Biochemist: The target is the EIIB type-1 domain of the glucose-specific PTS component EIIBCA from Corynebacterium glutamicum, and the binder is a 118-residue nanobody.

Target: MASKLTTTSQHILENLGGPDNITSMTHCATRLRFQVKDQSIVDQQEIDSDPSVLGVVPQGSTGMQVVMGGSVANYYQEILKLDGMKHFA

Starting design: QVQLVESGGGLVQPGGSLRLSCAASGFSVSDSAMTWVRQAPGKGPEWIAVILENGQAFRTDSTKGRFTISRDNAKNTLYLQMTSLKPEDTALYYCAKESDGDSGDAYRGPGTQVTVSS

Backbone model:
């Protein structure tokens, strides 16, 4: 069975438009910080619906921040393990 | 040079309220995400709340909505309004400026002690 950490991480990535839509990924103390190729394919409402996600905040024309709170580093590391994301490590 | 100085802590009875302040210098509080964190003796740090550059605020569920982060840009000050305080809220509370890069908070203040006891 996939953990909640893994399930939330997969859900975020899928609704960002998958790995092919991601050009960079970092995090700060509370937020995952993505740059995407096409902001319009990001399903912000679906990401925000996950109980572990506190909010989704677009920034500029390509930025997408996912607010996770104090556990953000765990989600960052988990997303790096997903198919198509390992090269961001 | 970035400096953060917290104040407003003290001894309070259960059910009481406090407003913590975090006076910032060397940057504008609206130019970075700002957080409150607490640390009880012998425990790791616990994130409480964040206010983003655009003014949106988010908070941990663990405090059950009793604590509210805010800021006053004219005074360059961050606040934490605490209500319905409980003994388990006893901790050192400090504010932090998120770094522009990766890897968590770059700058924090020395903290202000909150002690909730009858």
């Amino acid at each position: 069975m996939a953990s909640k950490l893994t399930t939330t991480s997969q859900h975020i990535l899928e609704n960002l438009g998958g790995p092919d839509n991601i050009t960079s990924m970092t995090h700060c103390a509370t937020r995952l910080r993505f740059q995407v190729k096409d902001q319009s394919i990001v399903d912000q409402q679906e990401i925000d619906s996950d109980p572990s996600v506190l909010g989704v905040v677009p920034q500029g024309s390509t930025g997408m921040q996912v607010v996770m709170g104090g556990s953000v580093a765990n989600y960052y590391q988990e997303i790096l393990k997903l198919d198509g994301m390992k090269h961001f490590a | 040079q970035v400096q953060l100085v917290e104040s407003g802590g003290g001894l309070v009875q259960p059910g009481g309220s406090l407003r913590l302040s975090c006076a910032a210098s060397g940057f504008s509080v609206s130019d970075s995400a700002m957080t409150w964190v607490r640390q009880a003796p012998g425990k790791g740090p616990e994130w409480i709340a964040v206010i983003l550059e655009n003014g949106q605020a988010f908070r941990t569920d663990s405090t059950k909505g009793r604590f509210t982060i805010s800021r006053d840009n004219a005074k360059n000050t961050l606040y934490l309004q605490m209500t319905s305080l409980k003994p388990e809220d006893t901790a050192l509370y400090y504010c932090a400026k998120e770094s522009d890069g990766d890897s968590g908070d770059a700058y924090r203040g020395p903290g202000t002690q909150v002690t909730v006891s009858s």

How does the nanobody sit?

Structural biologist: It covers target strands and nearby loops. Binder framework residue W47 rests against target T30, L54, G69 and G70. In CDR2, F58 lies over target L54, G55 and V67, while L52 leans on target R31 and E53 forms a salt bridge with it. In CDR3, E98 meets target A29, T30 and R31. Numbering runs sequentially along each chain, without an antibody scheme. All structures are computed, and each outcome comes from comparing predicted interfaces, with nothing measured.

Biochemist: Call the best design so far the template. Its E98 touches target A29, hydrogen-bonds to T30 and pairs with the charge of R31. In which direction does E98S push binding?

Structural biologist: Nowhere much, by prediction, so the template stays. Serine gives up those contacts and touches target C28. Meanwhile binder Q56 settles against target V57, and binder G101 and D102 hydrogen-bond to target H27, which may offset the loss.

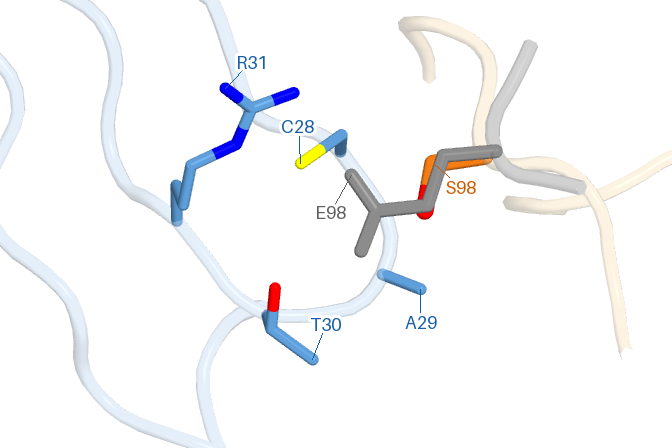
E98S, with the old side chain gray, the new one orange, and target C28, A29, T30 and R31 blue. In every panel, a dashed line is a polar contact in that particular model; the text follows the consensus of the predictions, so the two can differ.

Biochemist: Binder Q56 only grazes target V57, as binder D102 does target H27. Say we engineer in Q56N and D102G. Gain, loss, or no real change?

Structural biologist: A predicted loss. Binder N56 finds no lasting partner, and G102 just brushes target T26 and H27. Binder S99 gains a backbone hydrogen bond to target R33, but binder E98 leaves target A29. That may be a poor exchange, though this mutant cannot separate the two substitutions.

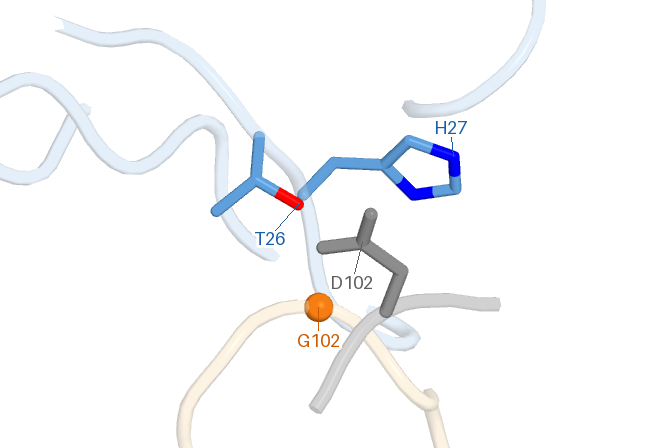
D102G beside target T26 and H27.

Biochemist: Take E98L with D102W, replacing the glutamate at target A29, T30 and R31 and the aspartate near target H27. True or false: this makes a weaker binder.

Structural biologist: True, it is predicted to be far weaker. The mutant cannot be placed reliably, so there are no contacts to read. Two hydrophobic side chains may suit these polar surroundings badly, but either could be responsible.

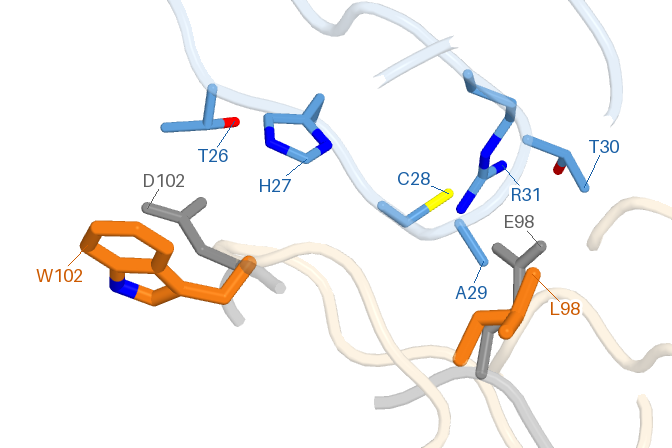
E98L and D102W with the target stretch from T26 to R31.

Biochemist: Which way does D102G alone move binding, given the aspartate's faint contact with target H27?

Structural biologist: Predicted binding stays about level, and the template is unchanged. Binder G102 makes a main-chain hydrogen bond with the backbone of target H27, and binder Q56 rests on target V57. The aspartate seems dispensable, which points to Q56N, alone or in combination, as the trouble in that earlier pair.

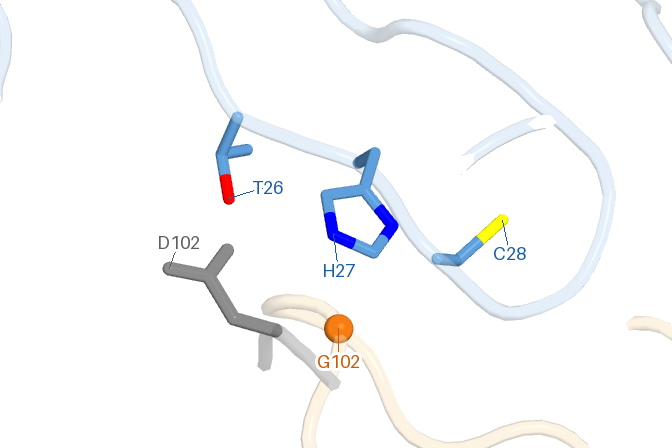
D102G near target T26, H27 and C28.

Biochemist: Suppose we put in Q56R, where the glutamine skims target V57. Gain, loss, or neither?

Structural biologist: No real change is predicted, so it isn't kept. The arginine only brushes target V56 and V57. Hydrogen bonds appear from binder E98, D102 and G104 to target T30, T26 and H27, respectively, and the contacts don't explain why these bring no benefit.

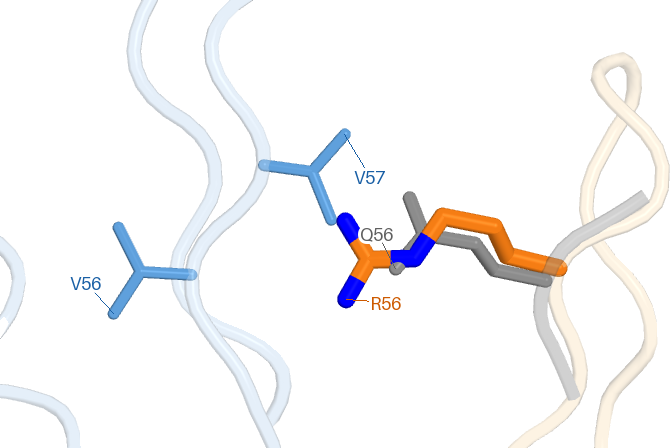
Q56R alongside target V56 and V57.

Biochemist: Q56G with E98Q removes the side chain near target V57 and neutralizes the charge facing target R31. True or false: binding weakens.

Structural biologist: True, and the computed drop is large, with no trustworthy arrangement of the complex. Glutamine cannot form the salt bridge, but neither can the tolerated serine, so charge alone is an incomplete explanation. Glycine might also loosen CDR2.

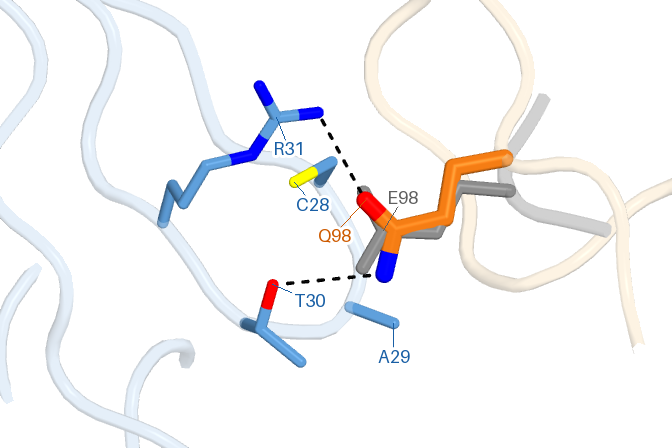
E98Q with target C28, A29, T30 and R31.

Biochemist: Binder V50 lightly touches target T30, and binder L52 leans on target R31. Where do V50T and L52F together send binding?

Structural biologist: Sharply downward in the prediction, which settles on no dependable placement. Threonine adds polarity and phenylalanine adds bulk, and either might disturb a close fit.

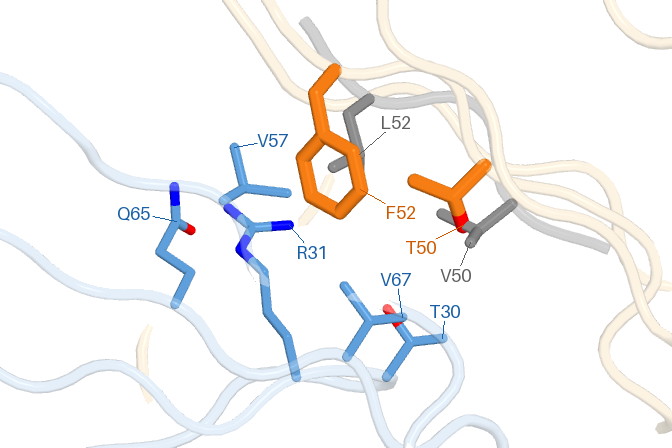
L52F and V50T among target T30, R31, V57, Q65 and V67.

Biochemist: Say Q56Y puts a ring in place of the glutamine bordering target V57. Gain, loss, or no real change?

Structural biologist: A loss, as modelled. The tyrosine makes no consistent contact. Binder S103 picks up target T26 and H27, but binder E98 loses its contact with target A29 and its hydrogen bond to T30. The cost may therefore be indirect, through a shift in how CDR3 sits.

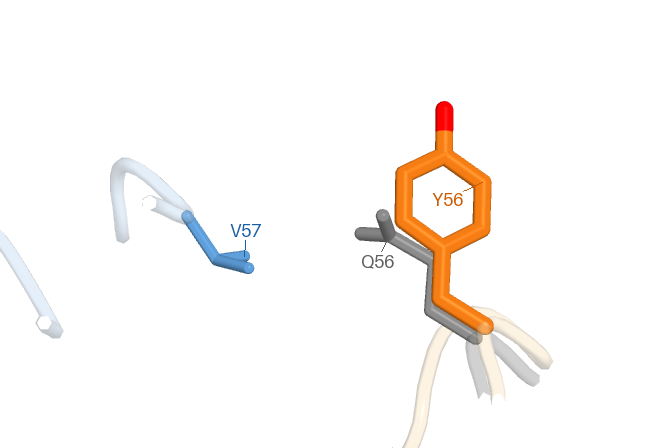
Q56Y shown with target V57.

Biochemist: Binder F58 covers target L54, G55 and V67, while binder D102 hardly reaches target H27. True or false: F58L with D102Q weakens binding.

Structural biologist: True, it is expected to weaken. Leucine keeps the same partners, and binder Q102 hydrogen-bonds to target H27 and Y76. Binder L52 and E98 gain contacts too, but binder W47 comes away from target T30 and L54. Perhaps the phenyl ring helps seat that whole hydrophobic patch, though the pair doesn't isolate it.

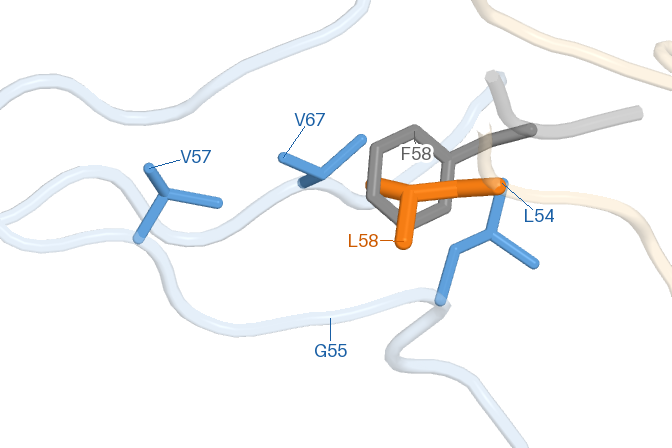
F58L with target L54, G55, V57 and V67.

Biochemist: Binder D105 has no regular contact with the target. In which direction does D105Y push binding?

Structural biologist: Upward, by prediction, and this mutant replaces the starting design as the template. The tyrosine lies against target A29. Its ring plausibly covers the alanine's methyl group, a surface that a short, charged aspartate suits poorly.

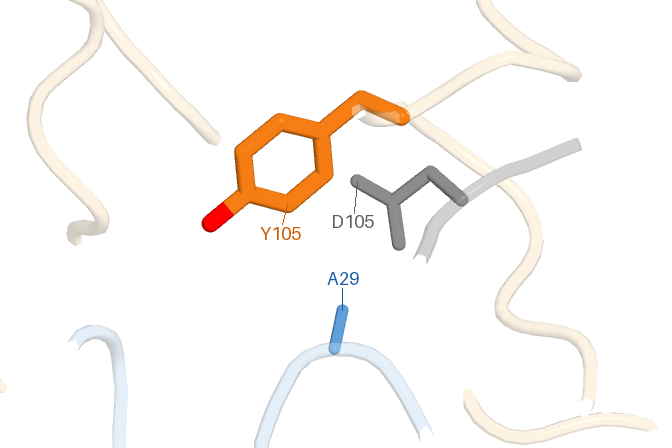
D105Y shown with target A29.

Biochemist: Now suppose we add F58W, enlarging the ring that sits on target L54, G55 and V67. Gain, loss, or little difference?

Structural biologist: A large predicted loss. Tryptophan keeps those partners, adds target V57 and hydrogen-bonds to the backbone of target L54, while binder D102 bonds to target H27. But binder V50 leaves target T30, binder L52 leaves target V57, and the salt bridge from binder E53 to target R31 breaks. The bigger ring probably displaces its CDR2 neighbours.

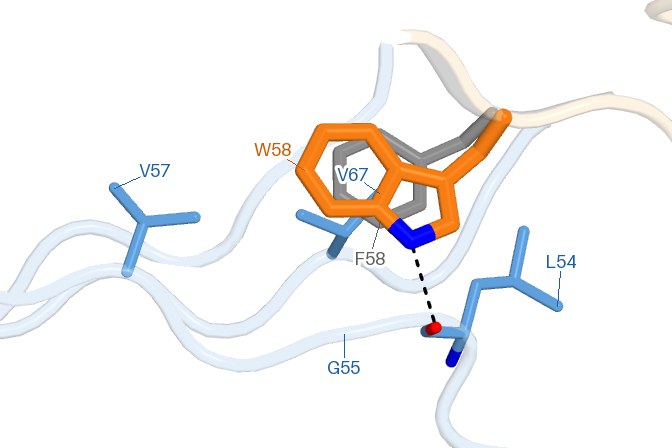
F58W with target L54, G55, V57 and V67.

Biochemist: In this template, S99 skims target H27, C28 and A29, and D100 forms a salt bridge with target R33. True or false: S99A with D100E gives a weaker binder.

Structural biologist: False, it is predicted to bind more strongly, and both substitutions join the template. Alanine keeps the same light contacts, while binder E100 rests against target T26 and hydrogen-bonds to it. Glutamate's extra reach may be the reason, but alanine could contribute by shaping the loop.

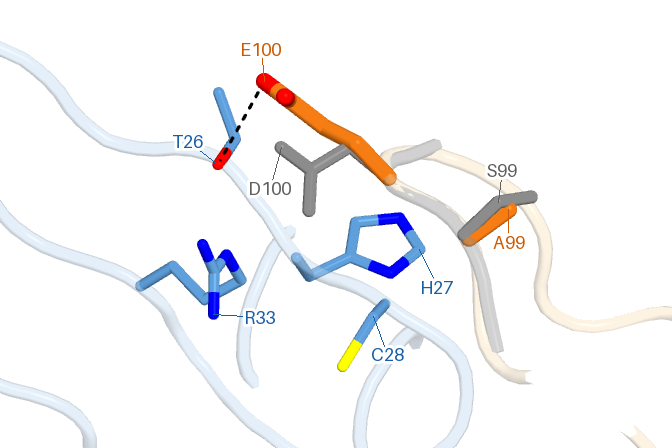
D100E and S99A near target T26, H27, C28 and R33.

Biochemist: Binder A33, in CDR1, grazes target R31, and binder D102 now shares a backbone hydrogen bond with target A29. Which way do A33G and D102S take binding?

Structural biologist: Upward in the prediction, so both are carried forward. Each position keeps its contact, and binder E98 adds a hydrogen bond to the backbone of target T30. Smaller side chains may let that glutamate settle better, though neither substitution can take the credit alone.

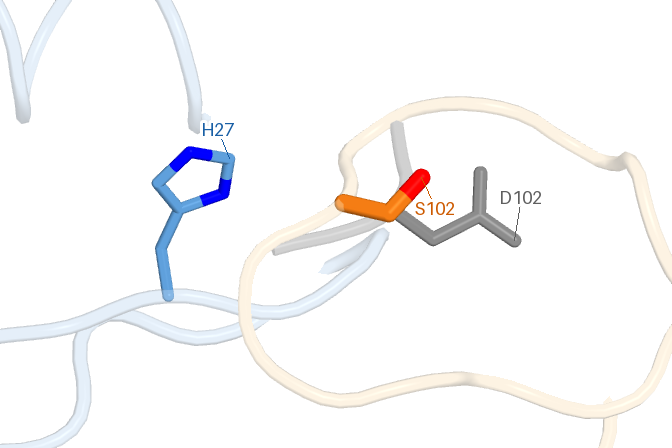
D102S shown with target H27.

Biochemist: Binder V50 now rests on target T30. Binder E98 lies along target C28, A29 and T30, hydrogen-bonds to T30 and pairs with R31. Say we introduce V50S and E98N. Gain, loss, or no real change?

Structural biologist: A large computed loss, so the template stands. No reliable complex emerges. Serine offers less nonpolar surface than valine, and asparagine lacks glutamate's reach and charge, so together they may undo the fit around target T30.

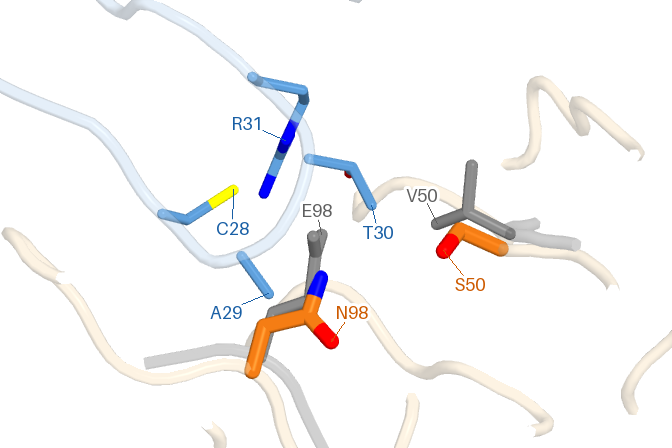
E98N and V50S with target C28, A29, T30 and R31.

Biochemist: Which design comes out best overall?

Structural biologist: The one carrying A33G, S99A, D100E, D102S and D105Y. It is predicted to bind far better than the start, with a confidently modelled interface.

Final design: QVQLVESGGGLVQPGGSLRLSCAASGFSVSDSGMTWVRQAPGKGPEWIAVILENGQAFRTDSTKGRFTISRDNAKNTLYLQMTSLKPEDTALYYCAKEAEGSSGYAYRGPGTQVTVSS

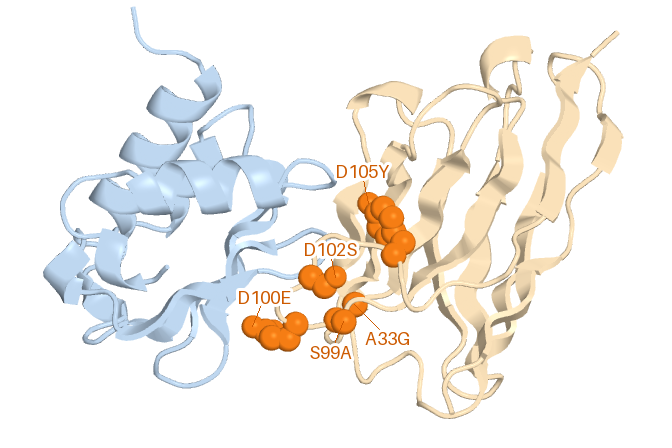
The whole final complex, with the target pale blue, the binder pale orange and the side chains that differ from the start as orange spheres.

Biochemist: So what does this target want from a binder?

Structural biologist: The predictions favor a hydrophobic patch of binder W47, V50, L52 and F58, spread over target T30, R31, L54, V57 and V67, with binder glutamates E53 and E98 pairing with target R31. Phenylalanine fares best of the residues tried at binder position 58.

In CDR3 they favor a tyrosine at 105 against target A29, and a glutamate at 100, which in the final complex both hydrogen-bonds to target T26 and forms a salt bridge with target R33. Binder G101 and S102 pair their backbones with target H27 and A29. Small residues at binder positions 33, 99 and 102 belong to the favored design, although their gains come only in pairs of substitutions.

The predictions argue against tryptophan at binder position 58 and tyrosine at 56. They also suggest caution with polar residues at 50, extra bulk at 52, and leucine, glutamine or asparagine at 98. That evidence comes from double mutants, however, and serine alone at 98 is tolerated in the starting design.